A tryptophan in a loop near the N terminus marks the binding site on the target, a DUF4365 domain-containing protein from Sphingomonadaceae. The site also includes a small hydrophobic patch and loops rich in arginine. The binder was a helical minibinder of 65 residues. All structures and binding effects described here were predicted by computation, and experiments might show otherwise.

Target sequence: MFDVWAPEHSVLREKVIEHIFLAELSRHLLLDVGQPFEVLRPEYDAFGYDIVVQVGDAMRHIQLKATTAGGSRAHVDVQLALAQKPGGCVVWMFVDPATLNLGPFLWFGGSVGQPLPPLGDRSVRHSRGDADGIKKVRSGLRRLPRGEFTRFDNIRDLAMAMFSGTAAP

Starting binder sequence: MKILIESYKKEFEEFEEYVKENYGIDPNGEYDKEELEDIFFEYFGDSMFTEDLFEAFLEWLEERR

This is the structural model for those sequences.
């Protein structure tokens, strides 16, 4: 029996969920908004985002996070490099484990054309050594509390937040 | 959370042994949550669900009390 949630399928599962997100967003942009759009995918998974979507002049570098729980997780760790990307944002989405249906969506991002809002100073802590004296340094991540996110119940409202804002001249 | 616990039970047991052997930390005893979380993220890798997975691990530990 195929177990979608087995550890050995984690990469496949995450790619499928990413495709579902992109498909739902794309369908909304095409049919409801009625605008052409571009999708770009990074060659390497090292730059703090998972996908890039551009609608007209509005570009978003999107990092995707997900939860299967009832939404009790207090924070996620966000790649600091995302702050350097045009229209960087984080989408933290709820995933139904039985159907892979998406929503609601938690969103953290600035207006179109603006950088990410400040990520704060909460870095992922450097572990201190125990009796073995070896600790790994965890840099490049910032811990972002759930309270910093705005909740949207559907892809339409999320897309409006991502692409309909205006930047100050 | 329950589906992650059921699917990852073996990996959670392996991580429990790993962290005890390599860091001297017993997750069933007294530990620093942030330190354990950092080790957990290194062990399982940073991904879309890693934070959710850590909460599942903590819930799994609590259910065994």
């Amino acid at each position: 029996m195929f177990d979608v949630w087995a550890p050995e399928h984690s990469v496949l599962r995450e790619k499928v969920i990413e495709h579902i997100f992109l498909a739902e967003l794309s369908r909304h942009l095409l049919l409801d908004v009625g605008q052409p759009f571009e999708v770009l995918r990074p060659e390497y998974d090292a730059f703090g985002y998972d996908i890039v979507v551009q609608v007209g002049d509005a570009m978003r570098h999107i990092q995707l996070k997900a939860t299967t729980a009832g939404g009790s997780r207090a924070h996620v760790d966000v790649q600091l490099a995302l702050a350097q990307k045009p229209g960087g944002c984080v989408v933290w989405m709820f995933v139904d484990p039985a159907t892979l249906n998406l929503g609601p969506f938690l969103w953290f991002g600035g207006s179109v054309g603006q950088p990410l809002p400040p990520l704060g100073d909460r870095s992922v802590r450097h572990s201190r050594g125990d009796a073995d004296g070896i600790k790994k340094v965890r840099s490049g991540l910032r811990r972002l509390p759930r309270g910093e996110f705005t909740r949207f119940d559907n892809i339409r409202d999320l897309a409006m937040a991502m692409f309909s804002g205006t930047a100050a001249p | 959370m329950k589906i992650l616990i059921e699917s990852y039970k073996k990996e959670f047991e392996e991580f429990e042994e790993y962290v005890k052997e390599n860091y001297g930390i017993d997750p069933n005893g007294e530990y620093d949550k942030e330190e354990l979380e950092d080790i957990f993220f290194e062990y399982f890798g940073d991904s879309m669900f890693t934070e959710d997975l850590f909460e599942a691990f903590l819930e799994w530990l609590e259910e065994r009390r």

Each design was made from, and compared with, the working design, meaning the best one so far. Replacements always refer to the binder.

## Design 1: Y8W

Binder Y8, in helix 1, lay against target P7 and hydrogen-bonded to target R13. The Y8W variant was predicted to bind much like the starting design and was not kept. Tryptophan still covered P7 and hydrogen-bonded to the backbone of target W5 instead, which may have offset the lost bond.

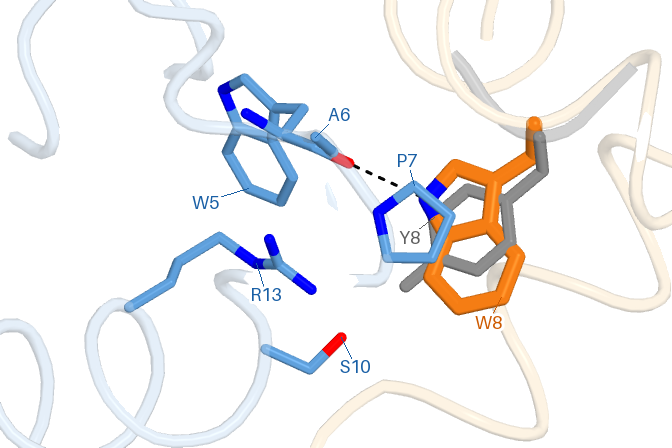
Y8W, with the old side chain in gray, the new one in orange, and target residues including W5, P7 and R13 in blue. Here and below, any dashes link polar atoms that lie close in one sampled model; the text goes by what most predictions agree on, which may be fewer bonds.

## Design 2: E34A

Binder E34, in helix 2, formed a salt bridge with target R125. Predicted affinity stayed about flat with E34A, and the working design was unchanged. Alanine made no lasting target contact, while binder Y23 gained a backbone hydrogen bond to target R128. The salt bridge appeared dispensable or readily compensated.

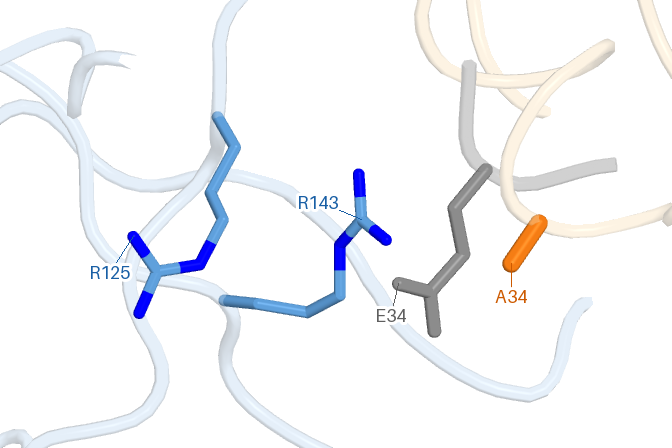
E34A beside target R125 and R143.

## Design 3: D46N

Binder D46, in the loop between helices 2 and 3, formed a salt bridge with target K65 and a hydrogen bond with target Q79. With D46N present, the modelled hold on the target stayed about the same, so aspartate was retained. The neutral amide hydrogen-bonded to K65, suggesting that a charge here was not essential.

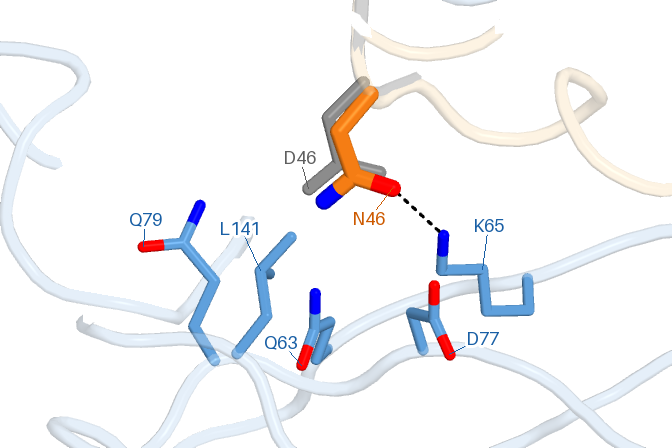
D46N among target residues including K65, D77 and Q79.

## Design 4: E51G

Binder E51, in helix 3, formed a salt bridge with target K65, rested on target R73 and V76, and made backbone-mediated hydrogen bonds with target R73 and D77. Its carboxylate also lay near that of D77. Relative to the working design, E51G kept computed affinity near baseline and was not adopted. Glycine only grazed R73, and binder D46 lost its bond to target Q79. Relief of repulsion from D77 may have balanced these losses.

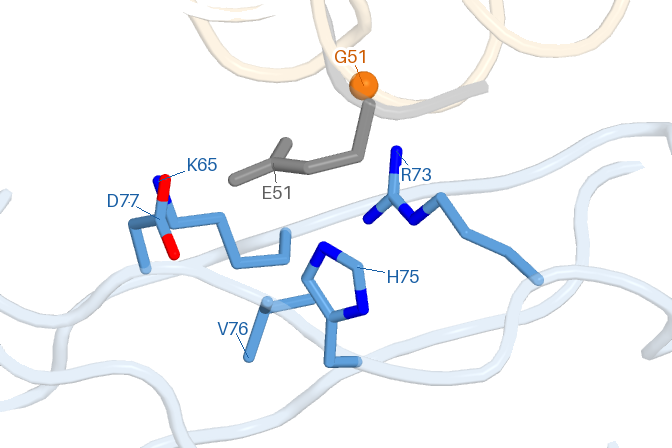
E51G with target K65, R73, H75, V76 and D77.

## Design 5: I3M

Binder I3, in helix 1, sat against target W5 and P97. The I3M variant was essentially no different in predicted binding and was set aside. Methionine touched the same rings, so one nonpolar side chain apparently served as well as the other.

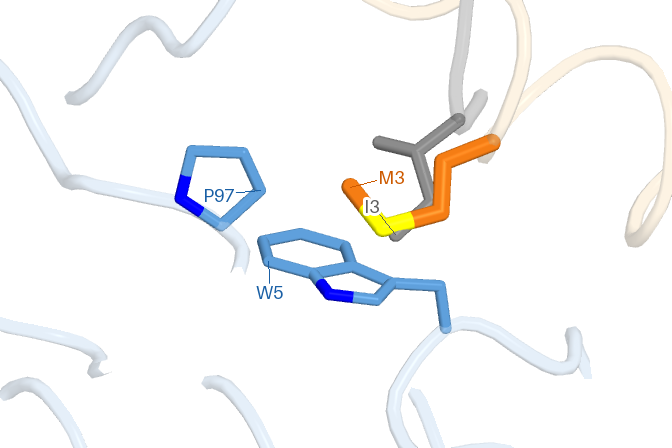
I3M next to target W5 and P97.

## Design 6: F49M

Binder F49, in the loop before helix 3, contacted target W5, E14, I17, A66, T67, T68 and V95. Predicted affinity went up with F49M, which entered the working design. Methionine lay against target W5, A66 and T67 and made a backbone hydrogen bond to target E14. Because it touched less of the target, the gain may have reflected fit: a flexible chain could let the loop settle where a rigid ring could not.

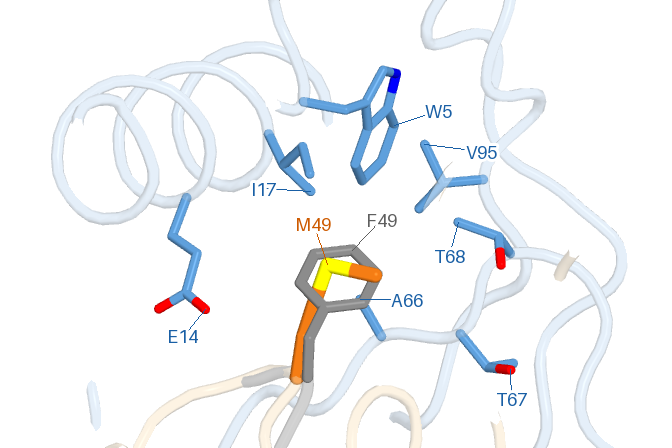
F49M among target residues including W5, E14, I17, A66 and T67.

## Design 7: I3H

Binder I3 offered only nonpolar contact to target W5 and P97. With I3H present, the modelled hold tightened, and the replacement was carried forward. Histidine preserved those contacts and added a hydrogen bond to target T68. Binder M1, M49 and D52 also gained packing against target A69, E14 and T68, respectively. Since methionine had made little difference here, the likely advantage was a ring able both to pack and to hydrogen-bond.

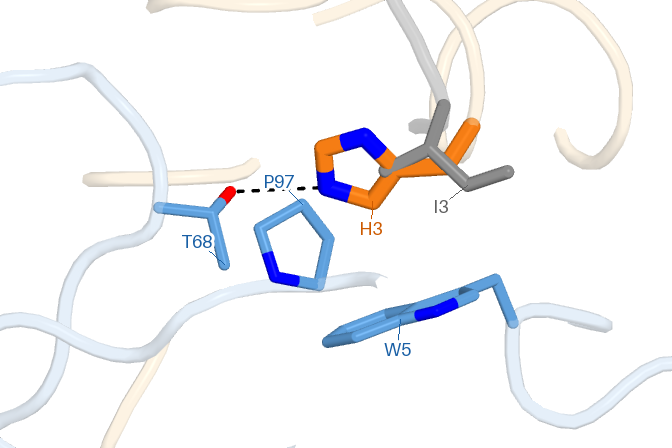
I3H with target W5, T68 and P97.

## Design 8: Y8H

Binder Y8 still spanned target P7 and R13. Against the working design, Y8H lowered predicted affinity, and tyrosine stayed. Histidine kept the contact with P7 but lost the hydrogen bond to R13. Tryptophan had also lost that bond but formed another, so this position seemed to favor a large ring that could reach a polar partner.

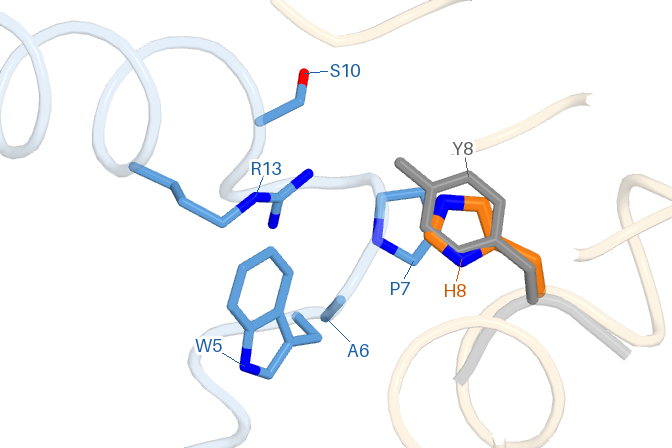
Y8H near target residues including W5, P7 and R13.

## Design 9: S7H

Binder S7, in helix 1, hydrogen-bonded to target D3 and nestled against target W5. The S7H variant was predicted to be a far weaker binder and was discarded. Histidine kept the local contacts, but binder M1 left target A69, binder H3 lost its bond to target T68, and binder D38 lost a salt bridge with target R143. The bulkier side chain may have shifted the binder on the site.

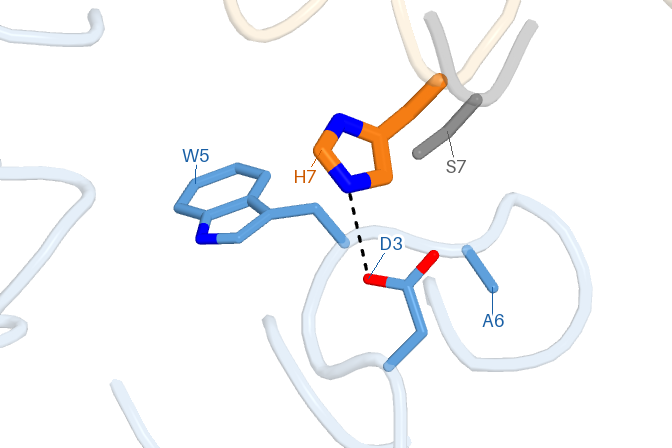
S7H beside target D3, W5 and A6.

## Design 10: M48V

Binder loop residue M48 was seated among target E14, I17, L64, K65 and A66, with backbone hydrogen bonds to E14 and A66. Predicted affinity fell sharply with M48V, which was not kept. The variant could not be placed reliably on the target, so its contacts were unknown. Short, β-branched valine probably could not fill the space occupied by methionine and may have distorted the loop backbone.

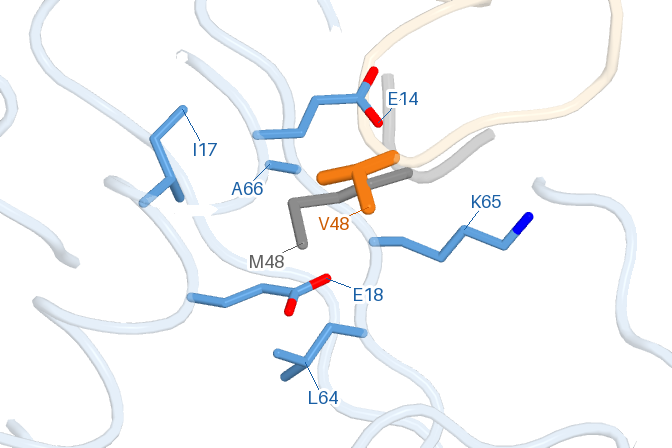
M48V with target E14, I17, E18, L64, K65 and A66.

## Design 11: E42I+F54Y

Binder E42, in helix 2, only brushed target K136 and R138, and binder F54, in helix 3, scarcely reached target R73. With E42I+F54Y present, the modelled hold loosened greatly, and neither replacement was retained. No dependable binding arrangement emerged. A β-branched residue in a helix or an added hydroxyl could each have disturbed the binder's fold, but their effects were not separated.

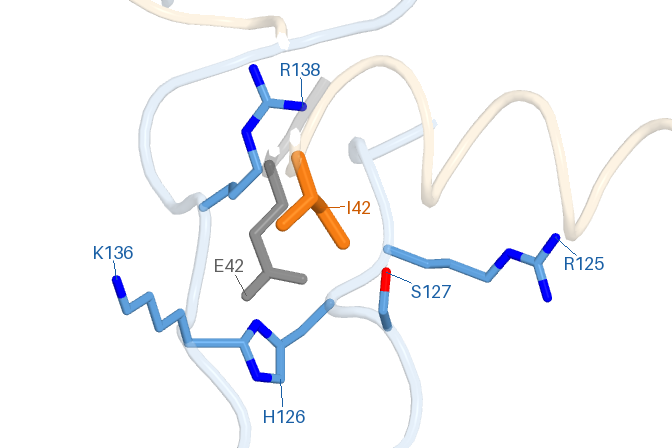
E42I, with the variant laid onto the earlier design's pose, near target residues including S127, K136 and R138.

## Design 12: M49H

Binder M49 lay against target W5, E14 and A66 and made a backbone hydrogen bond to E14. Compared with the working design, M49H reduced computed affinity, so methionine remained. Histidine made only glancing contact with target R13, E14 and A66. Binder E35 and E37 lost salt bridges with target R128 and R73, respectively, and binder D52 traded packing on target T68 for a salt bridge with R73. A polar ring probably suited this largely nonpolar spot poorly.

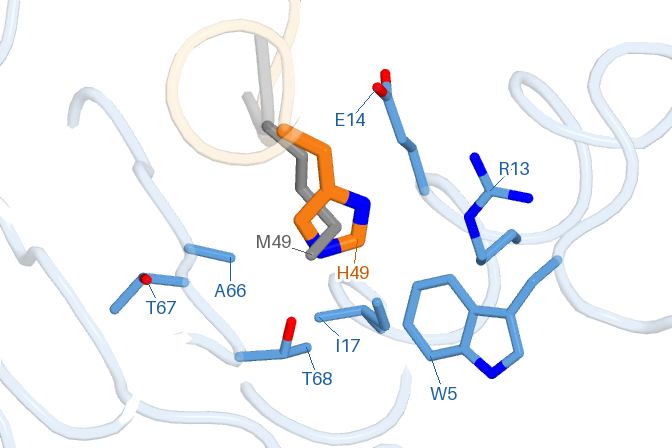
M49H among target residues including W5, R13, E14 and A66.

## Design 13: E55P

Binder E55, in helix 3, lay along target R73 and formed a salt bridge with it. The E55P variant was predicted to bind far more weakly and was dropped. Proline still touched R73 but could not pair with its charge. Binder F41, M49 and D52 lost packing against target R138, E14 and T68, respectively, although binder E42 gained contacts with target S127. Proline lacks a backbone amide hydrogen, so helix distortion plausibly compounded the loss of charge.

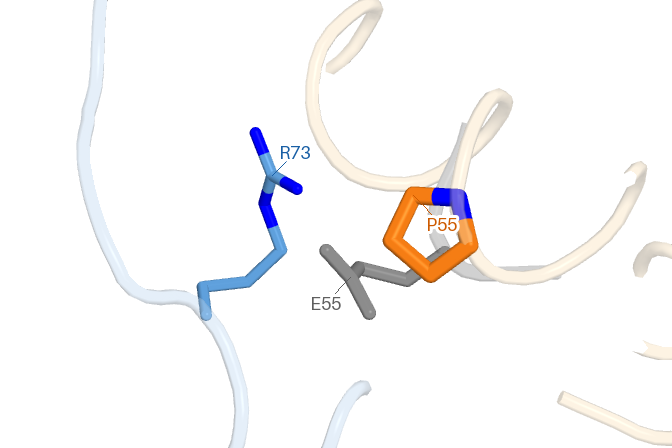
E55P beside target R73.

## Design 14: D46E

Binder D46 still engaged target K65 and Q79. Predicted affinity was roughly level with D46E, which was not taken forward. The longer side chain formed a salt bridge with target R138 and touched target L141, but it approached the like charge of target D77, and binder F41 lost contact with R138. These gains and costs may have cancelled.

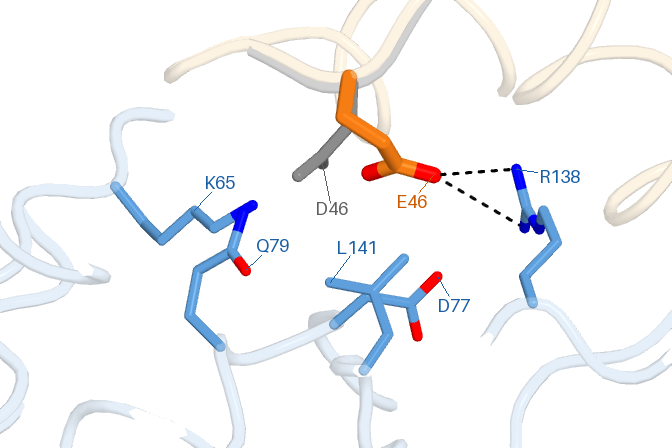
D46E with target K65, D77, Q79, R138 and L141.

## Design 15: E42L+E55D

Binder E42 lay at the fringe of target K136 and R138, while binder E55 packed and paired with target R73. With E42L+E55D present, the modelled hold tightened, and both replacements joined the working design. Leucine rested against K136 and R138, whose long aliphatic stems can accommodate a nonpolar partner, and aspartate kept the salt bridge with R73.

Elsewhere, binder N22 gained a main-chain hydrogen bond with target A131, binder Y23 met target G129, and binder M1 moved from target A69 to T68. Binder D38 and D46 lost salt bridges with target R143 and K65, respectively. The added packing offered a plausible explanation, but neither replacement was tested alone.

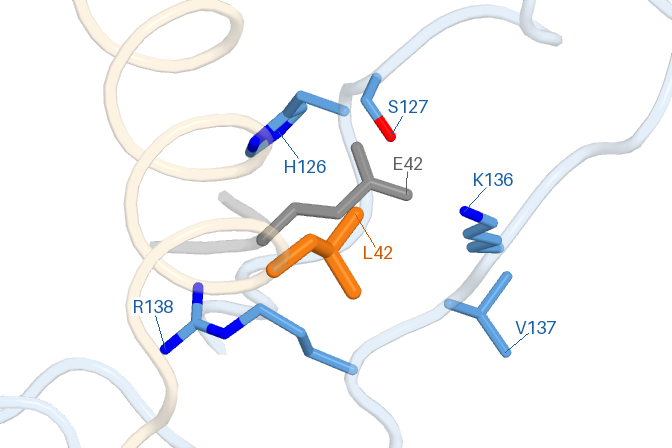
E42L with target H126, S127, K136, V137 and R138.

## Design 16: Y8D+D55W

Binder Y8 contacted target P7 and R13, and binder D55 paired with target R73. With the working design as the baseline, Y8D+D55W greatly lowered predicted affinity and was rejected. Aspartate hardly reached target W5 and P7, and tryptophan lay on R73 without a salt bridge. Binder M1 left target T68, and binder N22 and Y23 lost their backbone bonds to target A131 and R128. Gains elsewhere, including salt bridges from binder D46 to target K65 and binder E51 to R73, did not compensate. The lost ring, the lost charge pair or both could have been responsible.

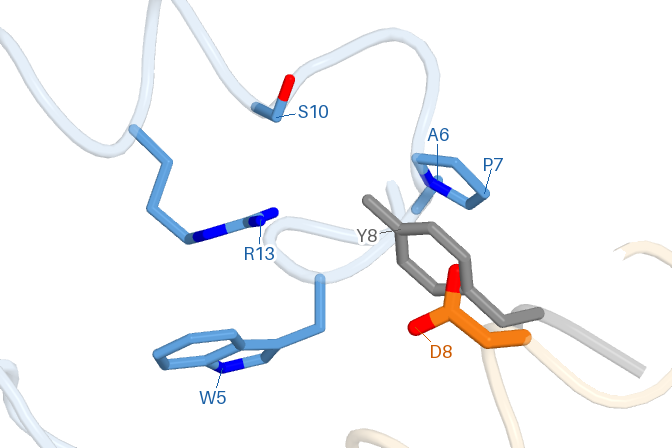
Y8D near target W5, A6, P7, S10 and R13.

## The final design

The best design overall was design 15, which carried I3H+E42L+F49M+E55D. It was predicted to bind far better than the starting design, with a confidently modelled interface.

Final binder sequence: MKHLIESYKKEFEEFEEYVKENYGIDPNGEYDKEELEDIFFLYFGDSMMTEDLFDAFLEWLEERR

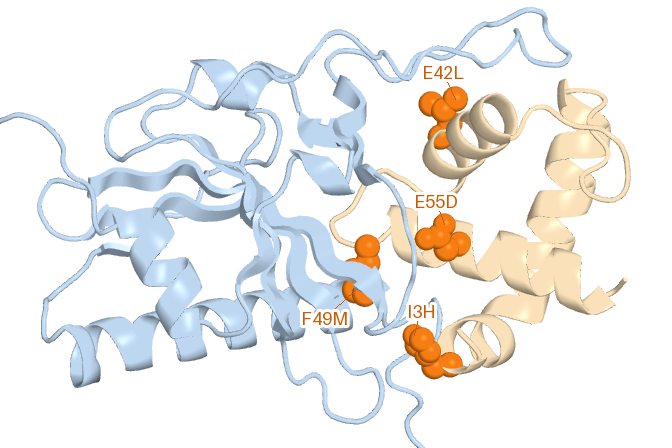
The whole final complex, with the target in pale blue, the binder in pale orange, and the side chains of I3H+E42L+F49M+E55D as orange spheres.

## What the predictions favored

The predictions favored flexible, nonpolar methionines at binder positions 48 and 49, seated around target E14, I17 and A66, with the backbone of M48 bonded to that of A66. Along the target loop bearing W5, they favored a histidine at binder position 3 that also reached target T68, a small polar residue at 7, and a large, hydrogen-bonding aromatic residue at 8. Facing the target's basic loops, they favored the combination of leucine at binder position 42, against target K136 and R138, and aspartate at 55, paired with target R73.

Salt bridges were not all equally important, as binder positions 34, 46 and 51 tolerated loss of their charge. The predictions disfavored valine at binder position 48, histidine at 7, 8 or 49, and proline at 55 within helix 3. They also disfavored E42I+F54Y and Y8D+D55W, which could be judged only as pairs.